Student: Two prolines sit side by side in a helix of the target, a dehydrogenase from an unclassified Nitratiruptor, or perhaps one domain of it.

Target: MDNKTRAFGYAFLSRMFEKELGEKEIEDLRNSPELLETIGEDAKEYIETHDLDKLLDELNIDFNSLFVINSQPVESLVIDSTGEILVGLQNPVMFFYFENGYEIDMNRTEILAPDHISIEFAFMQNLAYRNENKTAFKFLRDHLLQWVPPYLTAMRGVANTPFYKDLCDFTIDYMLNDYEMLKKEYPIDAL

Starting minibinder: MKPNNFTLLKKMYGKAKPASEDKDDDGFDPVEMLEEIIEEVEDDPELVEALEEFLEQVKEEEQ

Predicted starting complex, target first:
């Protein structure tokens, strides 16, 4: 998979976890049957066979239940049992961004945590776009894969719509496929 | 402040267990899925250790 395609994938995932889907995003999904099939057959059937008003209602209830009300996809909250969002360079993710010359513009989103899954995927998008694959592999290993697979496995178990069930599975699979691809270029020195 | 996501994840893993299997249960087993994920990253011992920590905690809740 080339880096432009990788960047598109991470941009898509970043948006999917950033906020609720609106009418435009649902219509874009309906017009993208190959993407829906890649996400999952149940997601594809669900999006293609339900009225837009029903989709808006059910998808937004499920998103808010999964990612806003009952949990938040924030690395420090998932890993740190004390329940505190770490601020500034005390946050290991912020330190990673800083070491690699990135500044996160939190004013462009309502997300307040720099280690929210949407922000981490946007970082991967930027790395892929700039062909910074070694840095991307390190961030996958040291951050995203440390918490996102177990977090989304739990969310998949309690999701109420076929779309969010399949999205959780697809997101985990996307990262593992990217890990496997990057591992071929940057060996871990494991046998 | 809200409880951290880790406490909520433990609670949600327990909620996904078959104690309420009357709902639309598609045979999903989160413990089995985590074990499969760990196999896919088996070449990376630090990553395996981190993911096994989650798995151990999930298994303790089941007992």
């Amino acid at each position: 998979m080339d880096n432009k395609t990788r960047a598109f994938g991470y941009a898509f995932l970043s948006r999917m976890f950033e906020k609720e889907l609106g009418e435009k995003e649902i219509e874009d999904l309906r017009n993208s049957p190959e993407l829906l099939e890649t996400i999952g057959e149940d997601a594809k059937e669900y999006i293609e066979t339900h009225d837009l008003d029903k989709l808006l209602d059910e998808l937004n209830i499920d998103f808010n239940s999964l990612f806003v009300i009952n949990s938040q996809p924030v690395e420090s909250l998932v890993i740190d049992s004390t329940g505190e969002i770490l601020v500034g360079l005390q946050n290991p993710v912020m330190f990673f961004y800083f070491e690699n010359g990135y500044e996160i513009d939190m004013n462009r989103t309502e997300i307040l945590a720099p280690d929210h899954i949407s922000i981490e995927f946007a970082f991967m998008q930027n790395l892929a776009y700039r062909n910074e694959n070694k840095t991307a592999f390190k961030f996958l290993r040291d951050h995203l894969l440390q918490w996102v697979p177990p977090y989304l496995t739990a969310m998949r178990g309690v999701a109420n719509t076929p779309f969010y069930k399949d999205l959780c599975d697809f997101t985990i699979d996307y990262m593992l496929n990217d890990y496997e691809m990057l591992k071929k270029e940057y060996p871990i020195d494991a046998l | 402040m809200k409880p951290n996501n880790f406490t909520l994840l433990k609670k949600m893993y327990g909620k996904a267990k078959p104690a309420s299997e009357d709902k639309d249960d598609d045979g999903f087993d989160p413990v089995e899925m985590l074990e499969e994920i760990i196999e896919e990253v088996e070449d990376d011992p630090e990553l395996v250790e981190a993911l096994e920590e989650f798995l151990e905690q999930v298994k303790e809740e089941e007992q």

What covers the second proline?

Tutor: Target Pro150 lies against binder Leu34, Leu51 and Phe54. All structures and binding changes here are computed, not observed. Mutations are always in the binder, and the partners we name are the target's.

Student: Leu34 touches Pro150, and Glu46 sits near like-charged Asp142. What is expected from Leu34→Ile with Glu46→Ser?

Tutor: Probably diminished binding. Ile34 adds Thr153 and Ser46 hydrogen-bonds to Gln146, but the binder shifts and loses its Asp44 salt bridge to Arg141, which may outweigh those gains.

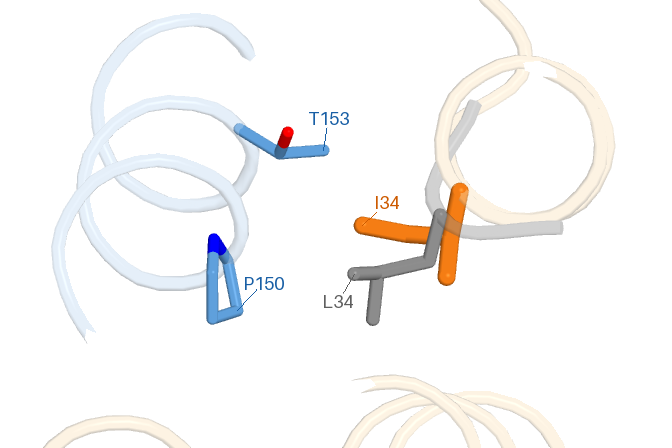
Leu34→Ile beside Pro150 and Thr153, with old side chains gray, new ones orange and target residues blue. In every panel, a dashed line is a polar contact in that particular model; the text follows the consensus of the predictions, so the two can differ.

Student: Phe6 grazes Val78, and Asp26 pairs with Arg156. How does a variant with Phe6→Trp, Asp26→Lys and Leu34→Thr compare with the starting design?

Tutor: It is far worse, by prediction, with no reliable placement. Lysine might repel Arg156, and threonine offers Pro150 less nonpolar surface.

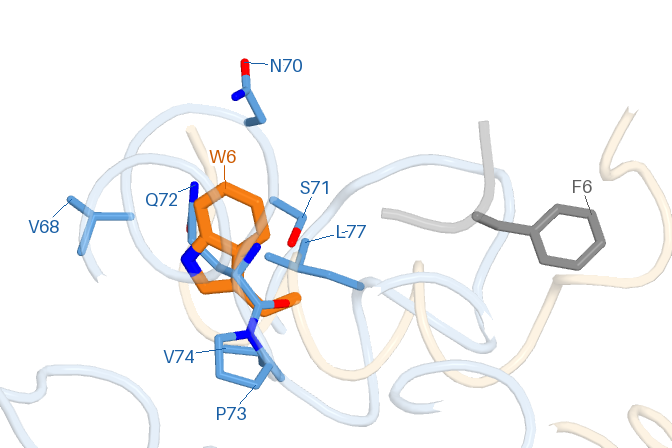
Phe6→Trp overlaid on the earlier pose, near Ser71, Gln72 and Leu77.

Student: I can only afford improvements. Met33 touches Thr153, while Ile37 meets Pro149, Ile172 and Leu176. Does Met33→Leu with Ile37→Met qualify?

Tutor: No; predicted binding plunges, and the docking becomes uncertain. Both stay hydrophobic, so shape may be the problem.

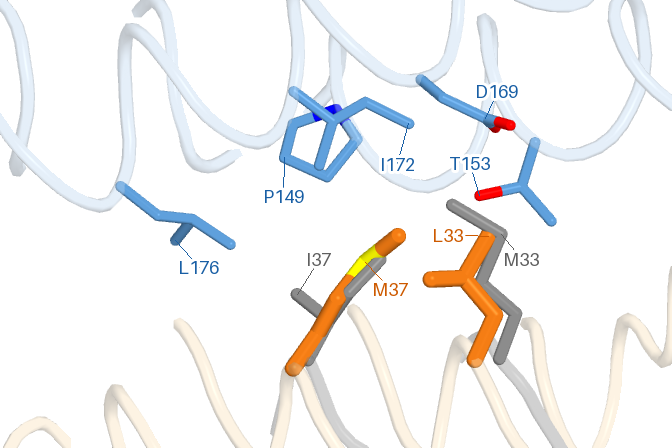
Ile37→Met and Met33→Leu near Pro149, Thr153 and Ile172.

Student: Tyr13 and Ala16, in the first helix, have no lasting partners. What should Tyr13→Val with Ala16→Phe do?

Tutor: Probably weaken binding. The binder shifts and neither newcomer finds a partner; the contacts don't explain the decline.

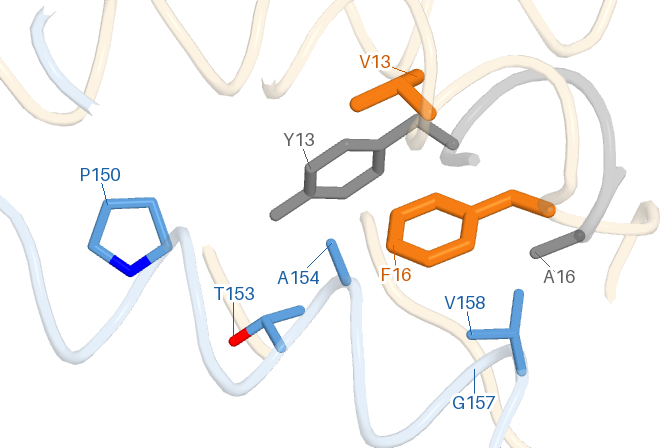
Tyr13→Val and Ala16→Phe near Ala154 and Gly157.

Student: Asn4 brushes Leu77, Asp80 and Ser81. Is Asn4→Asp, with Tyr13→Arg and Leu34→Phe, a step forward or back?

Tutor: A long step back in the model, which finds no convincing arrangement. Repulsion from Asp80 or crowding at Pro150 could contribute.

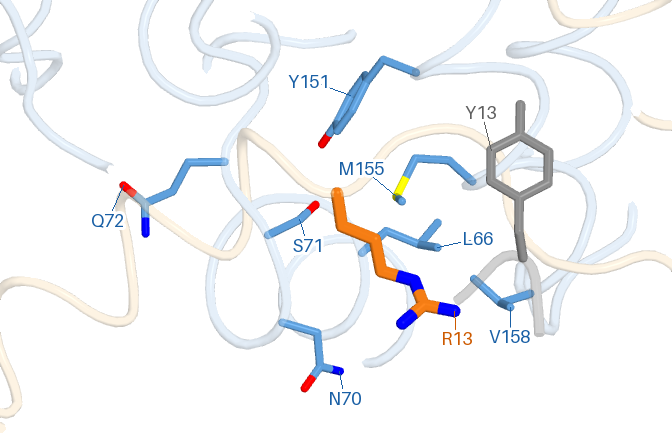
Tyr13→Arg overlaid on the earlier pose, near Asn70, Tyr151 and Met155.

Student: Asp43 pairs with Lys183. Do Met33→Leu, Asp43→Asn and Glu46→Met earn a place in my budget?

Tutor: No; computed binding drops steeply, leaving no dependable pose. Asparagine cannot keep the salt bridge, and Leu33 recurs in a large loss, though never alone.

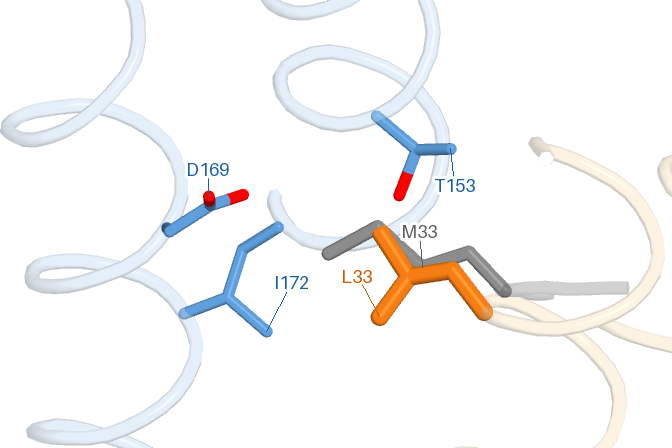
Met33→Leu near Thr153, Asp169 and Ile172.

Student: Asn5 touches Ser71, Leu77 and Val78 and hydrogen-bonds to Gln72's backbone. Asp44 meets Arg141 and Ile188. What is the forecast for Asn5→Val, Phe6→Ile and Asp44→Glu?

Tutor: Probably much weaker binding, with the position unresolved. Valine lacks asparagine's hydrogen-bonding amide, which may matter.

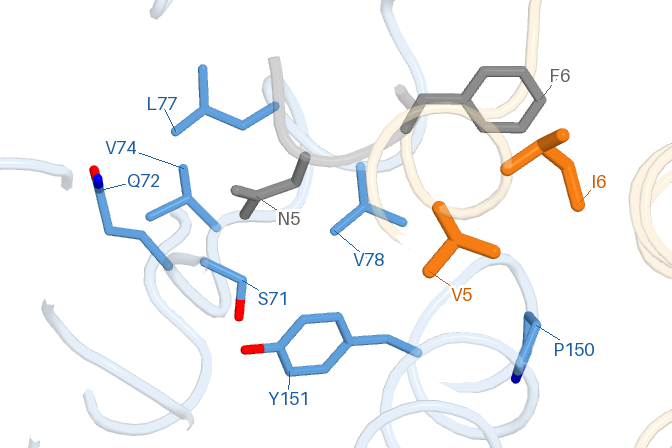
Asn5→Val and Phe6→Ile overlaid on the earlier pose, near Gln72, Leu77 and Val78.

Student: Phe28 rests on Thr153, Arg156 and Gly157, and Glu40 skims Leu176 and Tyr179. Do Phe6→Trp, Phe28→Met and Glu40→Asp help or hurt?

Tutor: They are predicted to hurt badly, and no trustworthy complex emerges. Trp6 may be too bulky, though it has only appeared alongside other mutations.

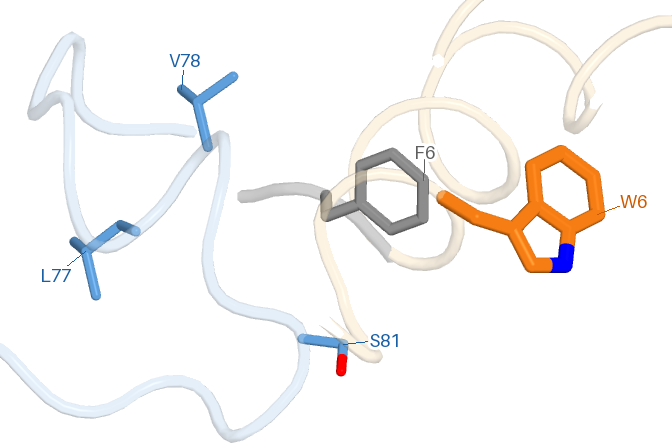
Phe6→Trp overlaid on the earlier pose, near Leu77, Val78 and Ser81.

Student: Ala19 has no steady partner, and Leu51, in the third helix, touches Pro150. Is Ala19→Lys with Leu51→Trp worth funding?

Tutor: Yes; predicted binding rises, making this the working design. Trp51 covers Leu145, Pro149 and Pro150 and hydrogen-bonds to Leu145's backbone. The binder shifts, bringing Leu9 to Pro150 and Asp44 to Tyr179. Lys19 remains unpaired, so tryptophan is the likelier cause: its broad ring suits prolines, and its NH can bind a carbonyl.

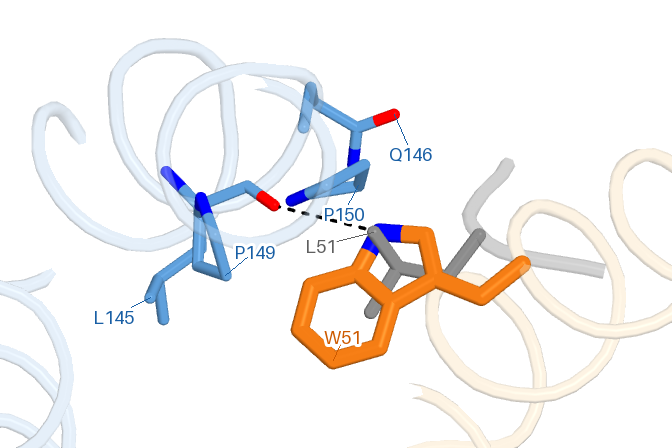
Leu51→Trp against Leu145, Pro149 and Pro150.

Student: Now Met33 touches Thr153, Ile37 touches Ile172, and Glu46 pairs with Arg141. What do you expect of Met33→Lys, Ile37→Leu and Glu46→Asp?

Tutor: Probably improved binding, so all three stay. Lys33 and Leu37 keep the same partners, Asp46 loses the salt bridge, and several neighbouring contacts disappear. The interface offers no clear explanation.

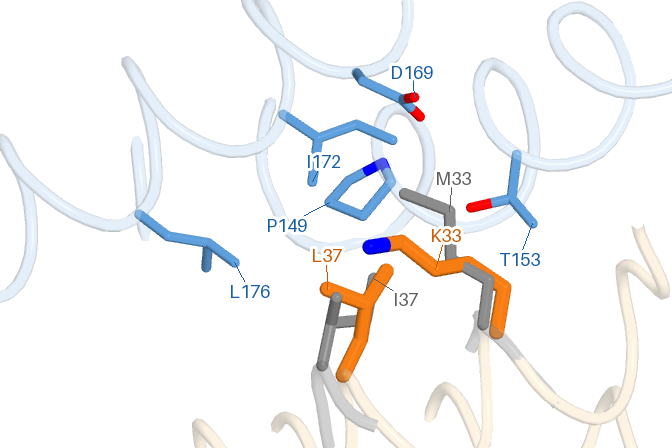
Ile37→Leu and Met33→Lys near Thr153 and Ile172.

Student: Leu9 meets Val78, Pro150 and Tyr151; Leu47 meets Leu145; Ala50 grazes Gln146. How do Leu9→Tyr, Leu47→Glu and Ala50→Phe fare against the working design?

Tutor: Far worse, the model says, without settling on a pose. The rings may crowd the interface, and a charge suits nonpolar Leu145 poorly.

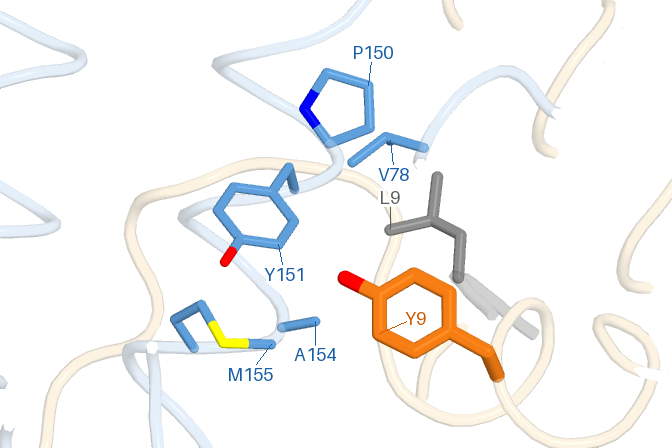
Leu9→Tyr overlaid on the earlier pose, near Val78, Pro150 and Tyr151.

Student: Asn5 now brushes Ile79, Trp51 covers both prolines, and Asp46 and Gln57 are unpaired. Would Asn5→Asp, Asp46→Glu, Trp51→Ile and Gln57→Glu merit the expense?

Tutor: No; modelled binding falls sharply. Asp5 hydrogen-bonds to Ile79 and Ser81 but sits near Asp80, Glu46 approaches Asp142, and Ile51 hardly reaches Pro150. Like charges and the missing ring plausibly share the cost.

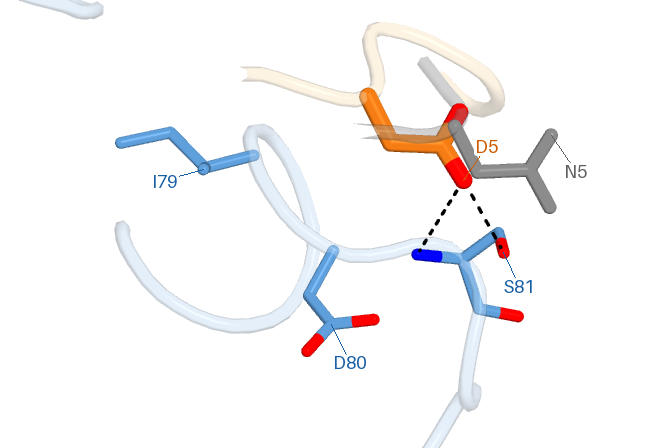
Asn5→Asp beside Ile79, Asp80 and Ser81.

Student: In the binder's loop, Asp26 pairs with Arg156 and Lys165, and Phe28 still lies over Thr153, Arg156 and Gly157. What is likely with Asp26→Glu and Phe28→Leu?

Tutor: Probably unchanged binding, and the working design stands. Glu26 loses both salt bridges and Leu28 only skims Arg156, suggesting these contacts contribute less than they appear to.

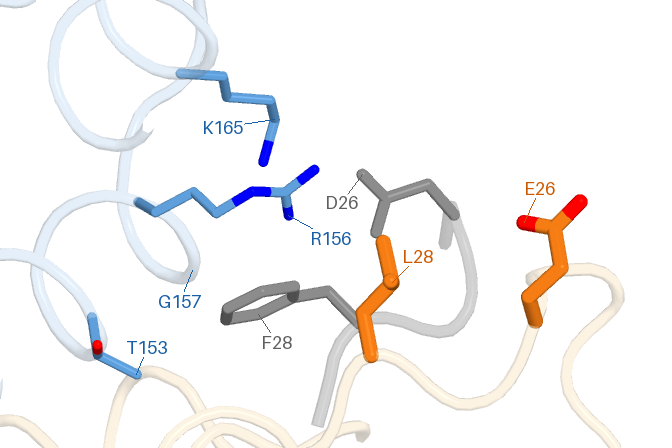
Phe28→Leu and Asp26→Glu near Arg156 and Lys165.

Student: Phe6 touches Ile79, Leu8 touches Ser71, Leu9 keeps its partners, and Pro18 has none. Where do Phe6→Lys, Leu8→Asn, Leu9→Val and Pro18→Ala leave us?

Tutor: Better off, as computed, and they join the working design. Lys6 meets Ser81, Val9 keeps Tyr151, and Asn8 and Ala18 are unpaired. Tyr13 gains Thr153, and Lys19 hydrogen-bonds to Ala159's backbone, despite nearby Lys165. Less bulk and the removal of a helix-disrupting proline may seat the first helix better.

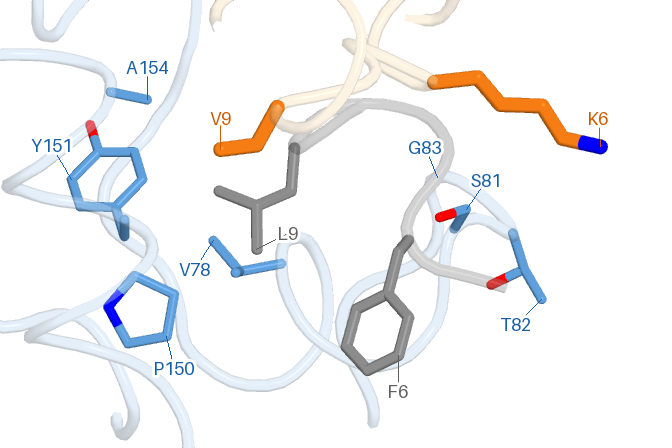
Leu9→Val and Phe6→Lys near Ser81 and Tyr151.

Student: Phe28 holds its patch, and Leu34 touches Pro150. Should I pay for Phe28→Tyr with Leu34→Tyr?

Tutor: No; expected binding goes down. Tyr28 hydrogen-bonds to Thr153's backbone and Tyr34 touches Pro150, but Trp51 loses that proline, perhaps crowded out.

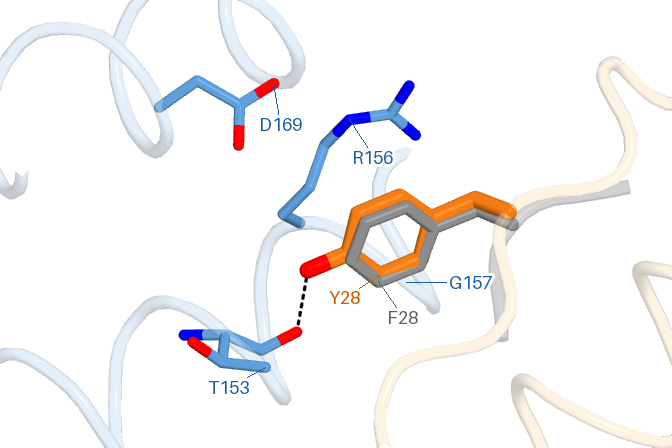
Phe28→Tyr beside Thr153, Arg156 and Gly157.

Student: Tyr13 now hydrogen-bonds to Pro150's backbone and touches Thr153 and Ala154. Asp44 packs against Tyr179, hydrogen-bonds to it and pairs with Lys183. What is predicted for Tyr13→Phe with Asp44→Asn?

Tutor: Probably reduced binding. Phe13 still packs but lacks the bonding hydroxyl, while Asn44 keeps only its hydrogen bond. Either polar loss could be responsible.

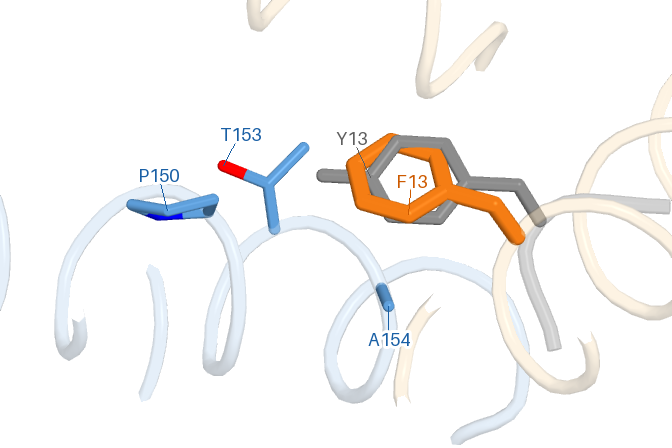
Tyr13→Phe against Pro150, Thr153 and Ala154.

Student: Val9 touches Tyr151. Does Val9→Lys with Asp44→Ile come out ahead or behind?

Tutor: Behind, in the prediction. Lys9 loses Tyr151, Ile44 merely packs against Tyr179, and the binder shifts, breaking Tyr13's hydrogen bond. This suggests a preference for nonpolar at 9, polar at 44, or both.

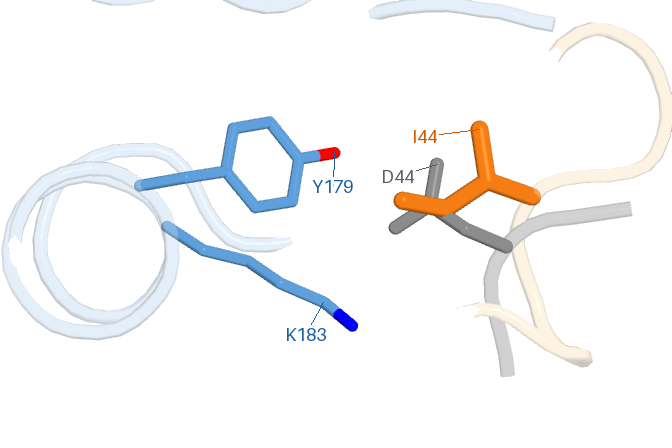
Asp44→Ile near Tyr179 and Lys183.

Student: Lys10 grazes Val78, and Glu42 has no partner. Does Lys10→Leu with Glu42→Lys make my budget?

Tutor: It does; predicted binding rises, and both are kept. Neither makes a lasting contact, but Asn4 hydrogen-bonds to Ser81's backbone, Asn5 meets Ser71, and Lys6 bonds backbone to backbone with Leu77. The benefit seems indirect.

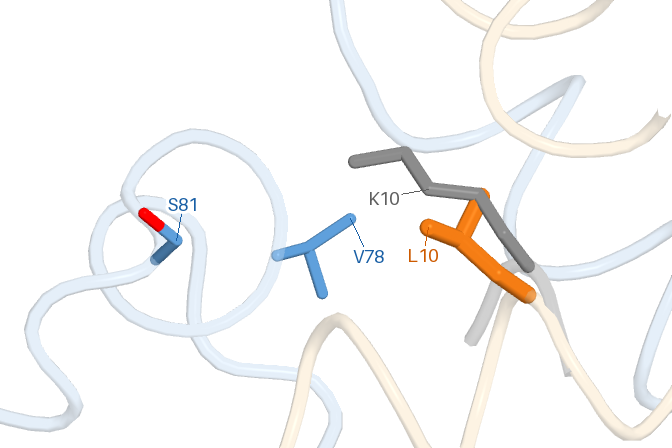
Lys10→Leu near Val78 and Ser81.

Student: Which design is best overall?

Tutor: That last variant, predicted to bind far better than the start, with a confidently modelled interface.

Final design: MKPNNKTNVLKMYGKAKAKSEDKDDDGFDPVEKLEELIEEVKDDPDLVEAWEEFLEQVKEEEQ

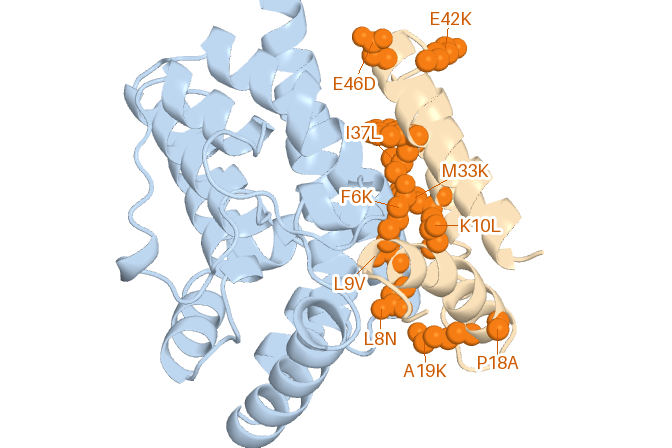
The final complex, with the target pale blue, the binder pale orange and changed side chains as orange spheres.

Student: So what does this target want?

Tutor: The predictions favor nonpolar cover around target Leu145, Pro149 and Pro150, from binder Trp51, Leu34, Leu47 and Phe54, with Leu37 against Ile172. Along the first helix, they favor compact Val9 against Tyr151, Tyr13's hydroxyl toward Pro150's backbone, and Asn4, Asn5 and Lys6 bonding to the target backbone between Gln72 and Ser81. Asp44 suits Tyr179, while the Asp26 salt bridges look dispensable.

They disfavor shrinking Trp51, putting rings at binder positions 9 or 34, charging 9 or 47, and placing acids near target Asp80 or Asp142. Every variant combines mutations, so each individual preference remains an inference.